Biochemist: The target is a DUF4367 domain-containing protein from Nocardia: MTDIDEAEITTELVLATGEAAAVAYPDWTHAVSTRVQTSRGVSTTIVVAYRGEEGSVVSLFDHRDISHRVRRNSNKLFIAQGEEWAGMKCTVARSGKFRIEYSYDSDEAIRWTNQVFSGLTPEETVEILRPQEM

The starting binder is a nanobody, numbered sequentially along its chain: QVQLQESGGGLVQAGGSLRLSCAASGSDLSDDLMGWYRQAPGKQREFVAISDDENGYYAGSVKGRFTISRDNAKNTVYLQMNSLEPEDTAVYYCNVMDEEGRYWGQGTQVTVSA

Predicted starting complex, target first:
Amino acid sequence: MTDIDEAEITTELVLATGEAAAVAYPDWTHAVSTRVQTSRGVSTTIVVAYRGEEGSVVSLFDHRDISHRVRRNSNKLFIAQGEEWAGMKCTVARSGKFRIEYSYDSDEAIRWTNQVFSGLTPEETVEILRPQEM
Amino acid sequence: QVQLQESGGGLVQAGGSLRLSCAASGSDLSDDLMGWYRQAPGKQREFVAISDDENGYYAGSVKGRFTISRDNAKNTVYLQMNSLEPEDTAVYYCNVMDEEGRYWGQGTQVTVSA
Repeated sequence: MTDIDEAEITTELVLATGEAAAVAYPDWTHAVSTRVQTSRGVSTTIVVAYRGEEGSVVSLFDHRDISHRVRRNSNKLFIAQGEEWAGMKCTVARSGKFRIEYSYDSDEAIRWTNQVFSGLTPEETVEILRPQEM
Repeated sequence: QVQLQESGGGLVQAGGSLRLSCAASGSDLSDDLMGWYRQAPGKQREFVAISDDENGYYAGSVKGRFTISRDNAKNTVYLQMNSLEPEDTAVYYCNVMDEEGRYWGQGTQVTVSA
């Protein structure tokens, strides 16, 4: 057990995910951030933003503060939970509702990250991560 | 490329103190999580403490006795270990989590005698 406050970390992750979505779509409706273990000791983080039916993988190259907040809080969550899951998916609605889902299956989780590791096009990634209900 | 070097381990009697240091080289790590894990013989490596830019976070077994701190100008993290108990005997590993992944030092032995 650690003294890492998962509720606080989750709040920060949700907020950062929404801020990232606004980079792509100021009028975003949903966003998904993920953290995926791609190999031993290596992880990746992406954000996908949605505006109704439109979706895109968000580029945070020019927004280091936002990308750091997503990465830092997803890393803290990983540590707080015993470092066991292969992937984490945080879905955020503009309304403030959110859901965090985990996968312990590396073959499933790898599909939640960028093309370099997943082999999926950005369009395929958008569809795989598209929120089904919120 | 990040390289980590731990120091400050040793033999100490129960109730004593030690201060561990971990110097990182290769890049500026001020925005990364830096911390300490430990592994006792026959046991799995376990979390001890991490530091972000503002705060330290601890395993329940060490909270109140250990203090993590960092000097970002030197890319160094410290672990002040007070009120040491024989159960604290382990190899202590420095750990950094950055944008590329997770890095470990080679470890420093801490032995606490009764």

Structural biologist: All the structures and binding outcomes here are computed rather than measured.

Biochemist: The first candidate changes the binder's tyrosine 57 to tryptophan, tyrosine 58 to histidine and methionine 97 to lysine. Is that positive, negative or null for affinity?

Structural biologist: Strongly negative, the predictions say. In the starting design, our baseline, Tyr57 rests on target Ile4, Tyr58 hydrogen-bonds with target Asp3, and Met97 lies against target Asn75 and Ile79. The candidate finds no reliable pose, so I can't single out a mutation.

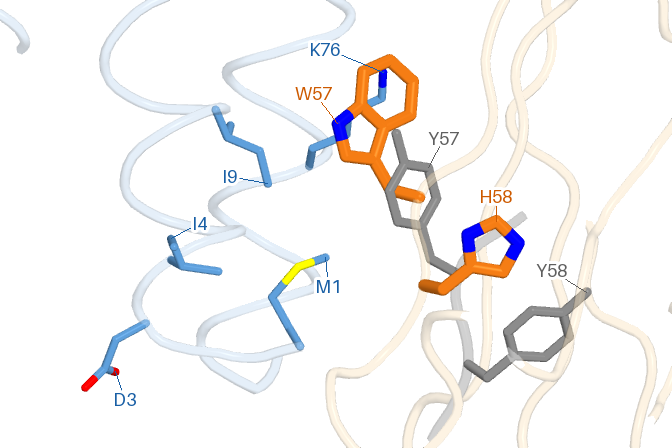
Tyrosine 57 to tryptophan and tyrosine 58 to histidine near target Asp3 and Ile4, with old side chains gray, new ones orange and target residues blue. The close-ups each come from a single predicted structure, whose polar contacts are dashed; a bond that most other predictions lack is treated as absent in the text.

Biochemist: Is binding preserved with isoleucine 50 to serine, tyrosine 57 to arginine and methionine 97 to glutamate?

Structural biologist: No, predicted binding is greatly reduced. Ile50 and Met97 both cover target Ile79, and Tyr57 covers target Ile4. The new placement is uncertain, but polar side chains probably suit those greasy surfaces poorly.

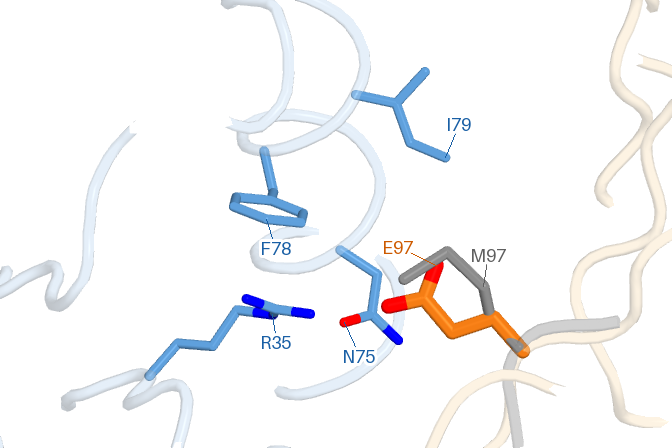
Methionine 97 to glutamate, overlaid on the baseline pose near target Asn75, Phe78 and Ile79.

Biochemist: Do aspartate 31 to glycine, leucine 33 to tryptophan and tyrosine 57 to arginine give better affinity than the baseline?

Structural biologist: No, far poorer predicted affinity. Asp31 touches target His68, Leu33 sits against target Asn75 and Lys76, and Tyr57 meets target Ile4. Tryptophan might crowd position 33, though no trustworthy pose emerges to show it.

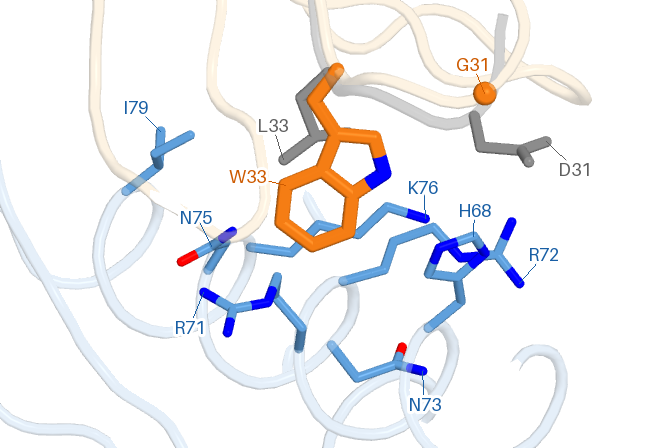
Leucine 33 to tryptophan and aspartate 31 to glycine, overlaid on the baseline pose near target His68, Asn75 and Lys76.

Biochemist: Take leucine 33 to isoleucine, tyrosine 57 to glutamine and glycine 101 to threonine. Which binds more tightly, candidate or baseline?

Structural biologist: The baseline, by prediction, and the candidate's pose is unresolved. Gly101 only grazes the target around Val42, and isoleucine keeps position 33 hydrophobic. Every candidate so far replaces Tyr57, suggesting its ring matters, though it never changes alone.

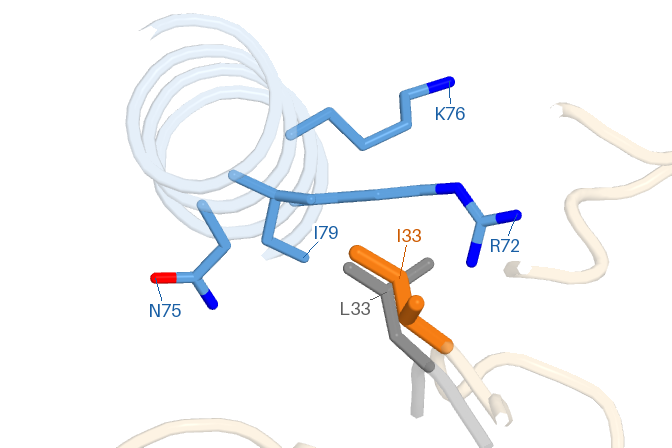
Leucine 33 to isoleucine near target Asn75 and Lys76.

Biochemist: What do methionine 97 to tryptophan and aspartate 98 to threonine do to binding?

Structural biologist: They enhance predicted binding, and this becomes the baseline. Trp97, in CDR3, keeps methionine's contacts with target Asn75 and Ile79, reaches target Phe78, and adds a backbone hydrogen bond with target Arg71. Position 98 just brushes that arginine either way. The broad ring plausibly covers the helix better, though the mutations arrive together.

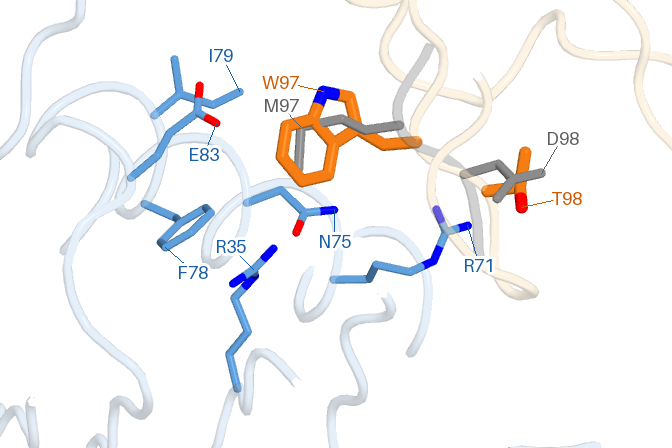
Methionine 97 to tryptophan and aspartate 98 to threonine near target Arg71, Phe78 and Ile79.

Biochemist: Do aspartate 31 to leucine, leucine 33 to serine and arginine 102 to histidine tighten or loosen the modelled complex?

Structural biologist: They loosen it greatly, leaving no convincing pose. In the baseline, Asp31 skims target His68 and Arg72, Leu33 leans on target Arg72 and Lys76, and Arg102 pairs with target Glu83. Serine may offer too little in either bulk or charge, but that is a guess.

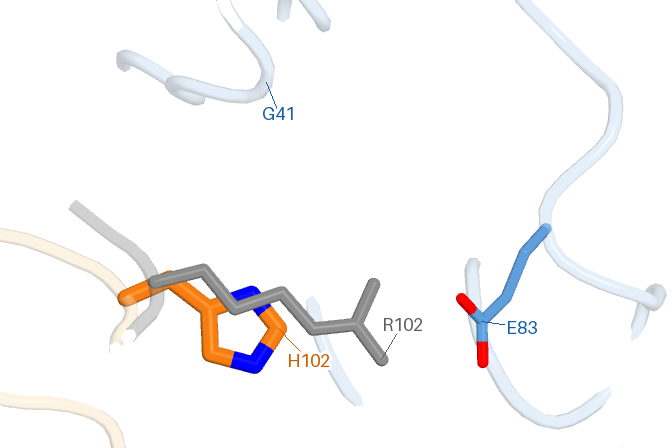
Arginine 102 to histidine, overlaid on the baseline pose near target Gly41 and Glu83.

Biochemist: How do you rate leucine 33 to aspartate, asparagine 55 to lysine and glutamate 100 to methionine?

Structural biologist: Positive for predicted affinity, so all three carry forward. Asp33, in CDR1, replaces leucine's packing with a salt bridge to target Lys76. In CDR2, Asn55 has no lasting partner, whereas Lys55 pairs with target Glu8. Met100 gives up a glancing contact with target Val42. Matching charges probably explains the gain.

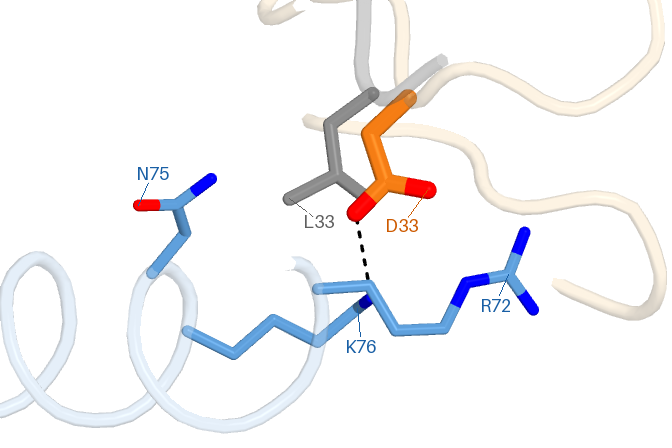
Leucine 33 to aspartate near target Arg72 and Lys76.

Biochemist: Is binding preserved with aspartate 31 to histidine, lysine 55 to arginine and threonine 98 to glutamine?

Structural biologist: Preserved and improved in the model, making this the baseline. His31 packs against target His68 where aspartate makes a backbone hydrogen bond. Arg55 keeps the bridge to target Glu8, and position 98 still hardly reaches target Arg71. These contacts don't explain the gain.

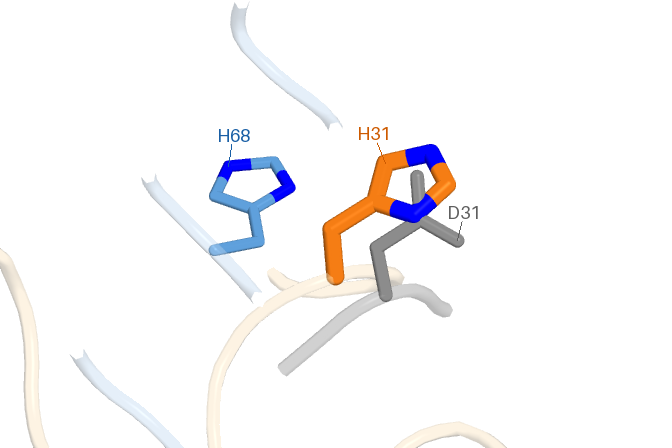
Aspartate 31 to histidine beside target His68.

Biochemist: Do histidine 31 to aspartate, glutamine 98 to threonine and arginine 102 to glutamine give better affinity?

Structural biologist: Yes, better predicted affinity, and the baseline moves again. Positions 31 and 98 revert with their contacts unchanged. Gln102 trades arginine's salt bridge with target Glu83 for a backbone hydrogen bond with target Gly41. The reversions suggest that Arg55 and Gln102 together account for the last two gains.

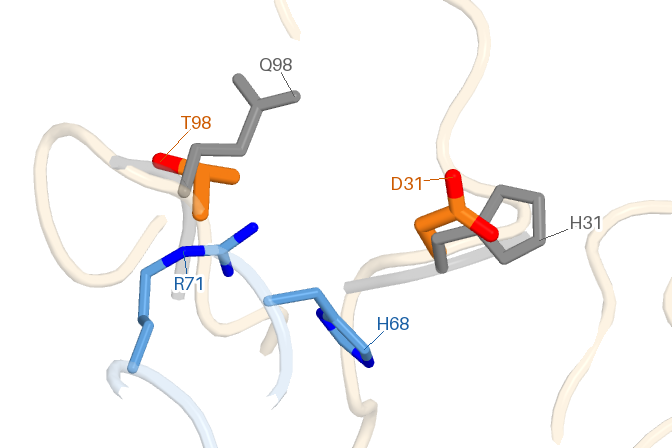
Histidine 31 to aspartate and glutamine 98 to threonine near target His68 and Arg71.

Biochemist: With aspartate 31 to tyrosine, aspartate 52 to leucine and glutamate 99 to arginine, which binds more tightly, candidate or baseline?

Structural biologist: The baseline, by a wide predicted margin. Its Asp31 touches target His68, Asp52 bridges to target Lys76, and Glu99 lies against target Arg71. The candidate has no dependable pose, but removing acids and adding arginine beside a basic helix probably causes repulsion.

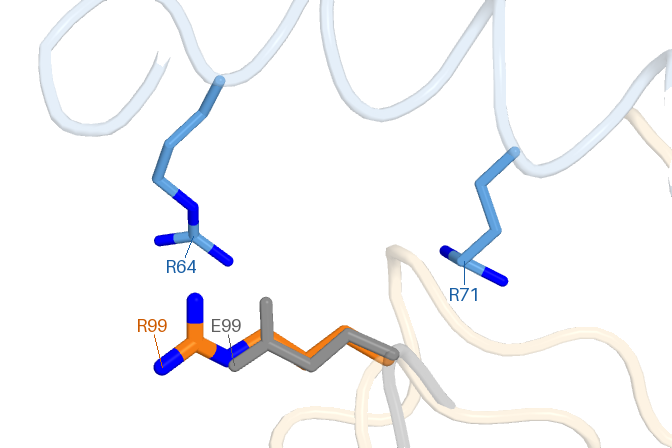
Glutamate 99 to arginine near target Arg64 and Arg71.

Biochemist: What do aspartate 31 to lysine and aspartate 52 to glutamate do?

Structural biologist: They severely impair predicted binding. Lys31 swaps packing on target His68 for a backbone hydrogen bond. Glu52 keeps the bridge to target Lys76 and adds target Arg72, but binder Asp33 loses its own bridge to that lysine. The longer acid may compete with Asp33, or Lys31's charge may be unwelcome.

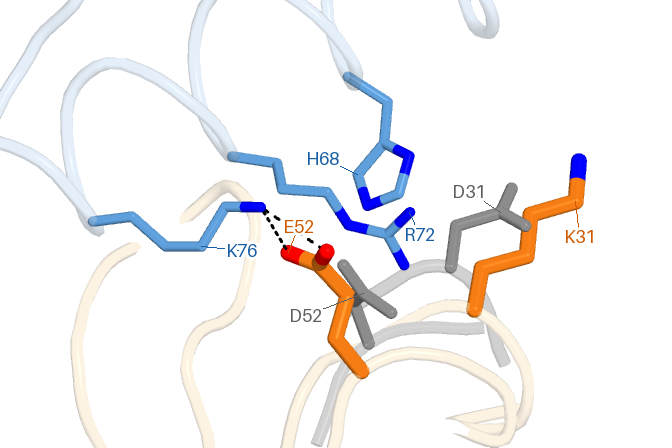
Aspartate 52 to glutamate and aspartate 31 to lysine near target His68, Arg72 and Lys76.

Biochemist: Do aspartate 32 to glutamate and tyrosine 58 to proline tighten or loosen the complex?

Structural biologist: They loosen the modelled complex substantially. Either acid at 32 pairs with target Arg71. Pro58 keeps its packing and main-chain pairing with target Asp3 but loses a further hydrogen bond there, perhaps because proline lacks an amide hydrogen. Elsewhere, binder Met100 loses the backbone bond it makes with target Ser43 in the baseline.

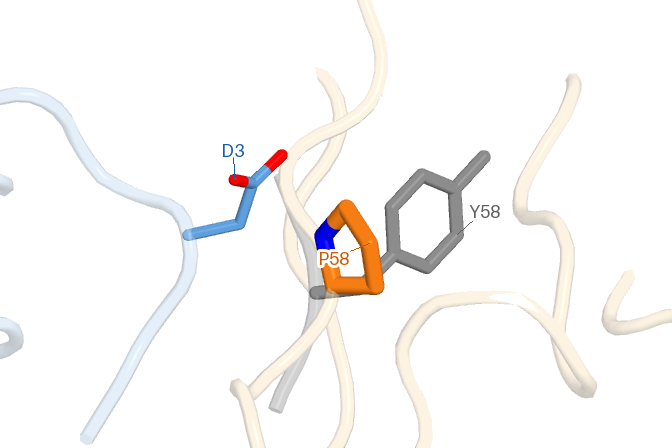
Tyrosine 58 to proline beside target Asp3.

Biochemist: How do you rate aspartate 53 to tyrosine and arginine 55 to glutamine?

Structural biologist: Strongly negative for predicted affinity. Asp53's salt bridge to target Arg72 and Arg55's to target Glu8 both vanish, and neither replacement finds a steady partner. Binder Asp33 also loses a bridge to that arginine. This stretch of CDR2 appears to depend on charge.

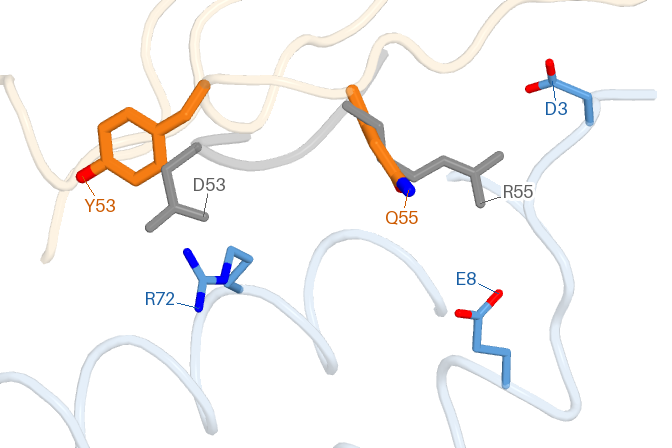
Arginine 55 to glutamine and aspartate 53 to tyrosine near target Glu8 and Arg72.

Biochemist: Is binding preserved with aspartate 33 to leucine, tryptophan 97 to phenylalanine and glutamine 102 to arginine?

Structural biologist: No, predicted binding is reduced. Leu33 packs against target Arg72 and Lys76 but cannot form aspartate's salt bridges, and Phe97 falls short of target Phe78. Binder Met100 also loses its bond to target Ser43. Arg102 regains target Glu83 and binder Tyr57 gains a hydrogen bond to target Lys76, apparently without compensating.

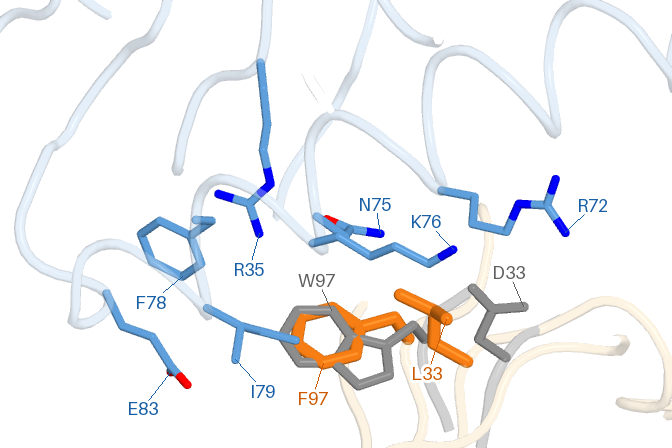
Tryptophan 97 to phenylalanine and aspartate 33 to leucine near target Arg72, Lys76 and Phe78.

Biochemist: Do aspartate 32 to tyrosine, aspartate 52 to proline and aspartate 53 to isoleucine give better affinity?

Structural biologist: No, much poorer predicted affinity, with no settled pose. Those aspartates pair with target Arg71, Lys76 and Arg72 respectively, so the basic helix probably loses much of its countercharge.

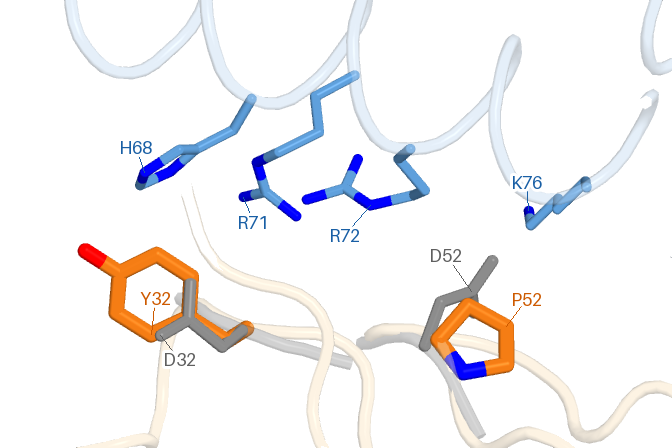
Aspartate 32 to tyrosine and aspartate 52 to proline near target Arg71, Arg72 and Lys76.

Biochemist: And with aspartate 32 to serine and aspartate 52 to tyrosine, which binds more tightly?

Structural biologist: The baseline is predicted to, by far. The candidate can't be placed with confidence. Its hydroxyl groups are presumably poor substitutes for the carboxylates that pair with target Arg71 and Lys76.

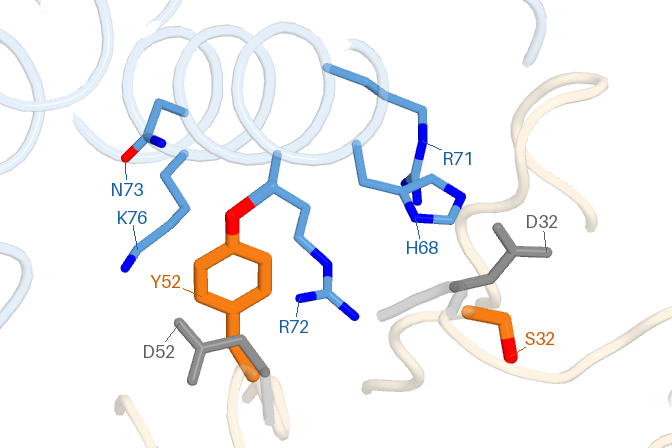
Aspartate 52 to tyrosine and aspartate 32 to serine near target Arg71 and Lys76.

Biochemist: What do aspartate 33 to leucine, arginine 55 to threonine and tryptophan 97 to isoleucine do?

Structural biologist: They sharply impair predicted binding, and the pose becomes doubtful. They remove the charges facing target Arg72, Lys76 and Glu8, along with the ring covering target Phe78. The losses probably add up.

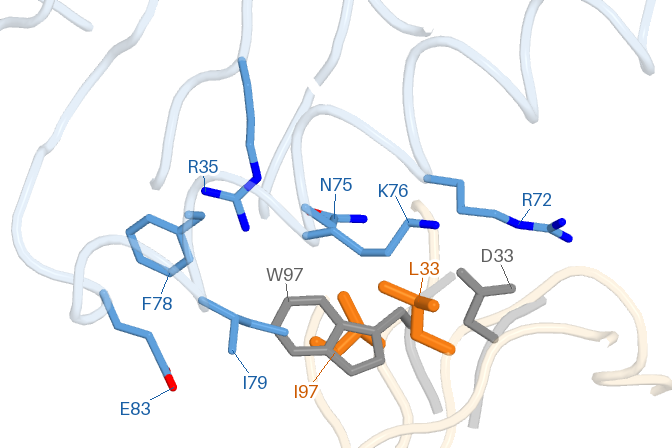
Tryptophan 97 to isoleucine and aspartate 33 to leucine near target Arg72, Lys76 and Phe78.

Biochemist: Which design is best overall?

Structural biologist: The ninth candidate, with a confidently modelled interface and far better predicted binding than the start. Its new residues are Asp33, Arg55, Trp97, Thr98, Met100 and Gln102: QVQLQESGGGLVQAGGSLRLSCAASGSDLSDDDMGWYRQAPGKQREFVAISDDERGYYAGSVKGRFTISRDNAKNTVYLQMNSLEPEDTAVYYCNVWTEMGQYWGQGTQVTVSA

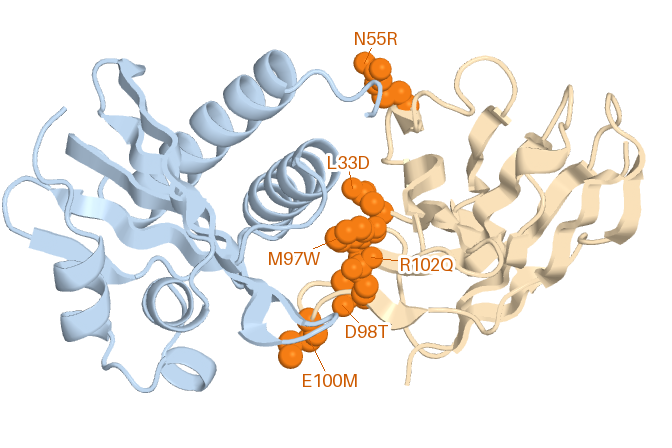
The final complex, with the target pale blue, the binder pale orange and side chains that differ from the start as orange spheres.

Biochemist: So what does this target want from a binder?

Structural biologist: The predictions favor aspartates at binder positions 32, 33, 52 and 53, facing target Arg71, Arg72 and Lys76, and a positive side chain at 55 for target Glu8. They favor tryptophan at 97, spanning target Asn75, Phe78 and Ile79, and tyrosines at 57 and 58 against target Ile4 and Asp3. Met100 and Gln102 add backbone bonds to target Ser43 and Gly41, while framework Tyr37, Phe47, Gly60 and Lys63 support the interface but are never varied.

Since mutations always come in groups, individual preferences remain inferences. The predictions argue against stripping or lengthening those aspartates, putting positive charge at 31 or 99, shrinking or charging position 97, and replacing either CDR2 tyrosine.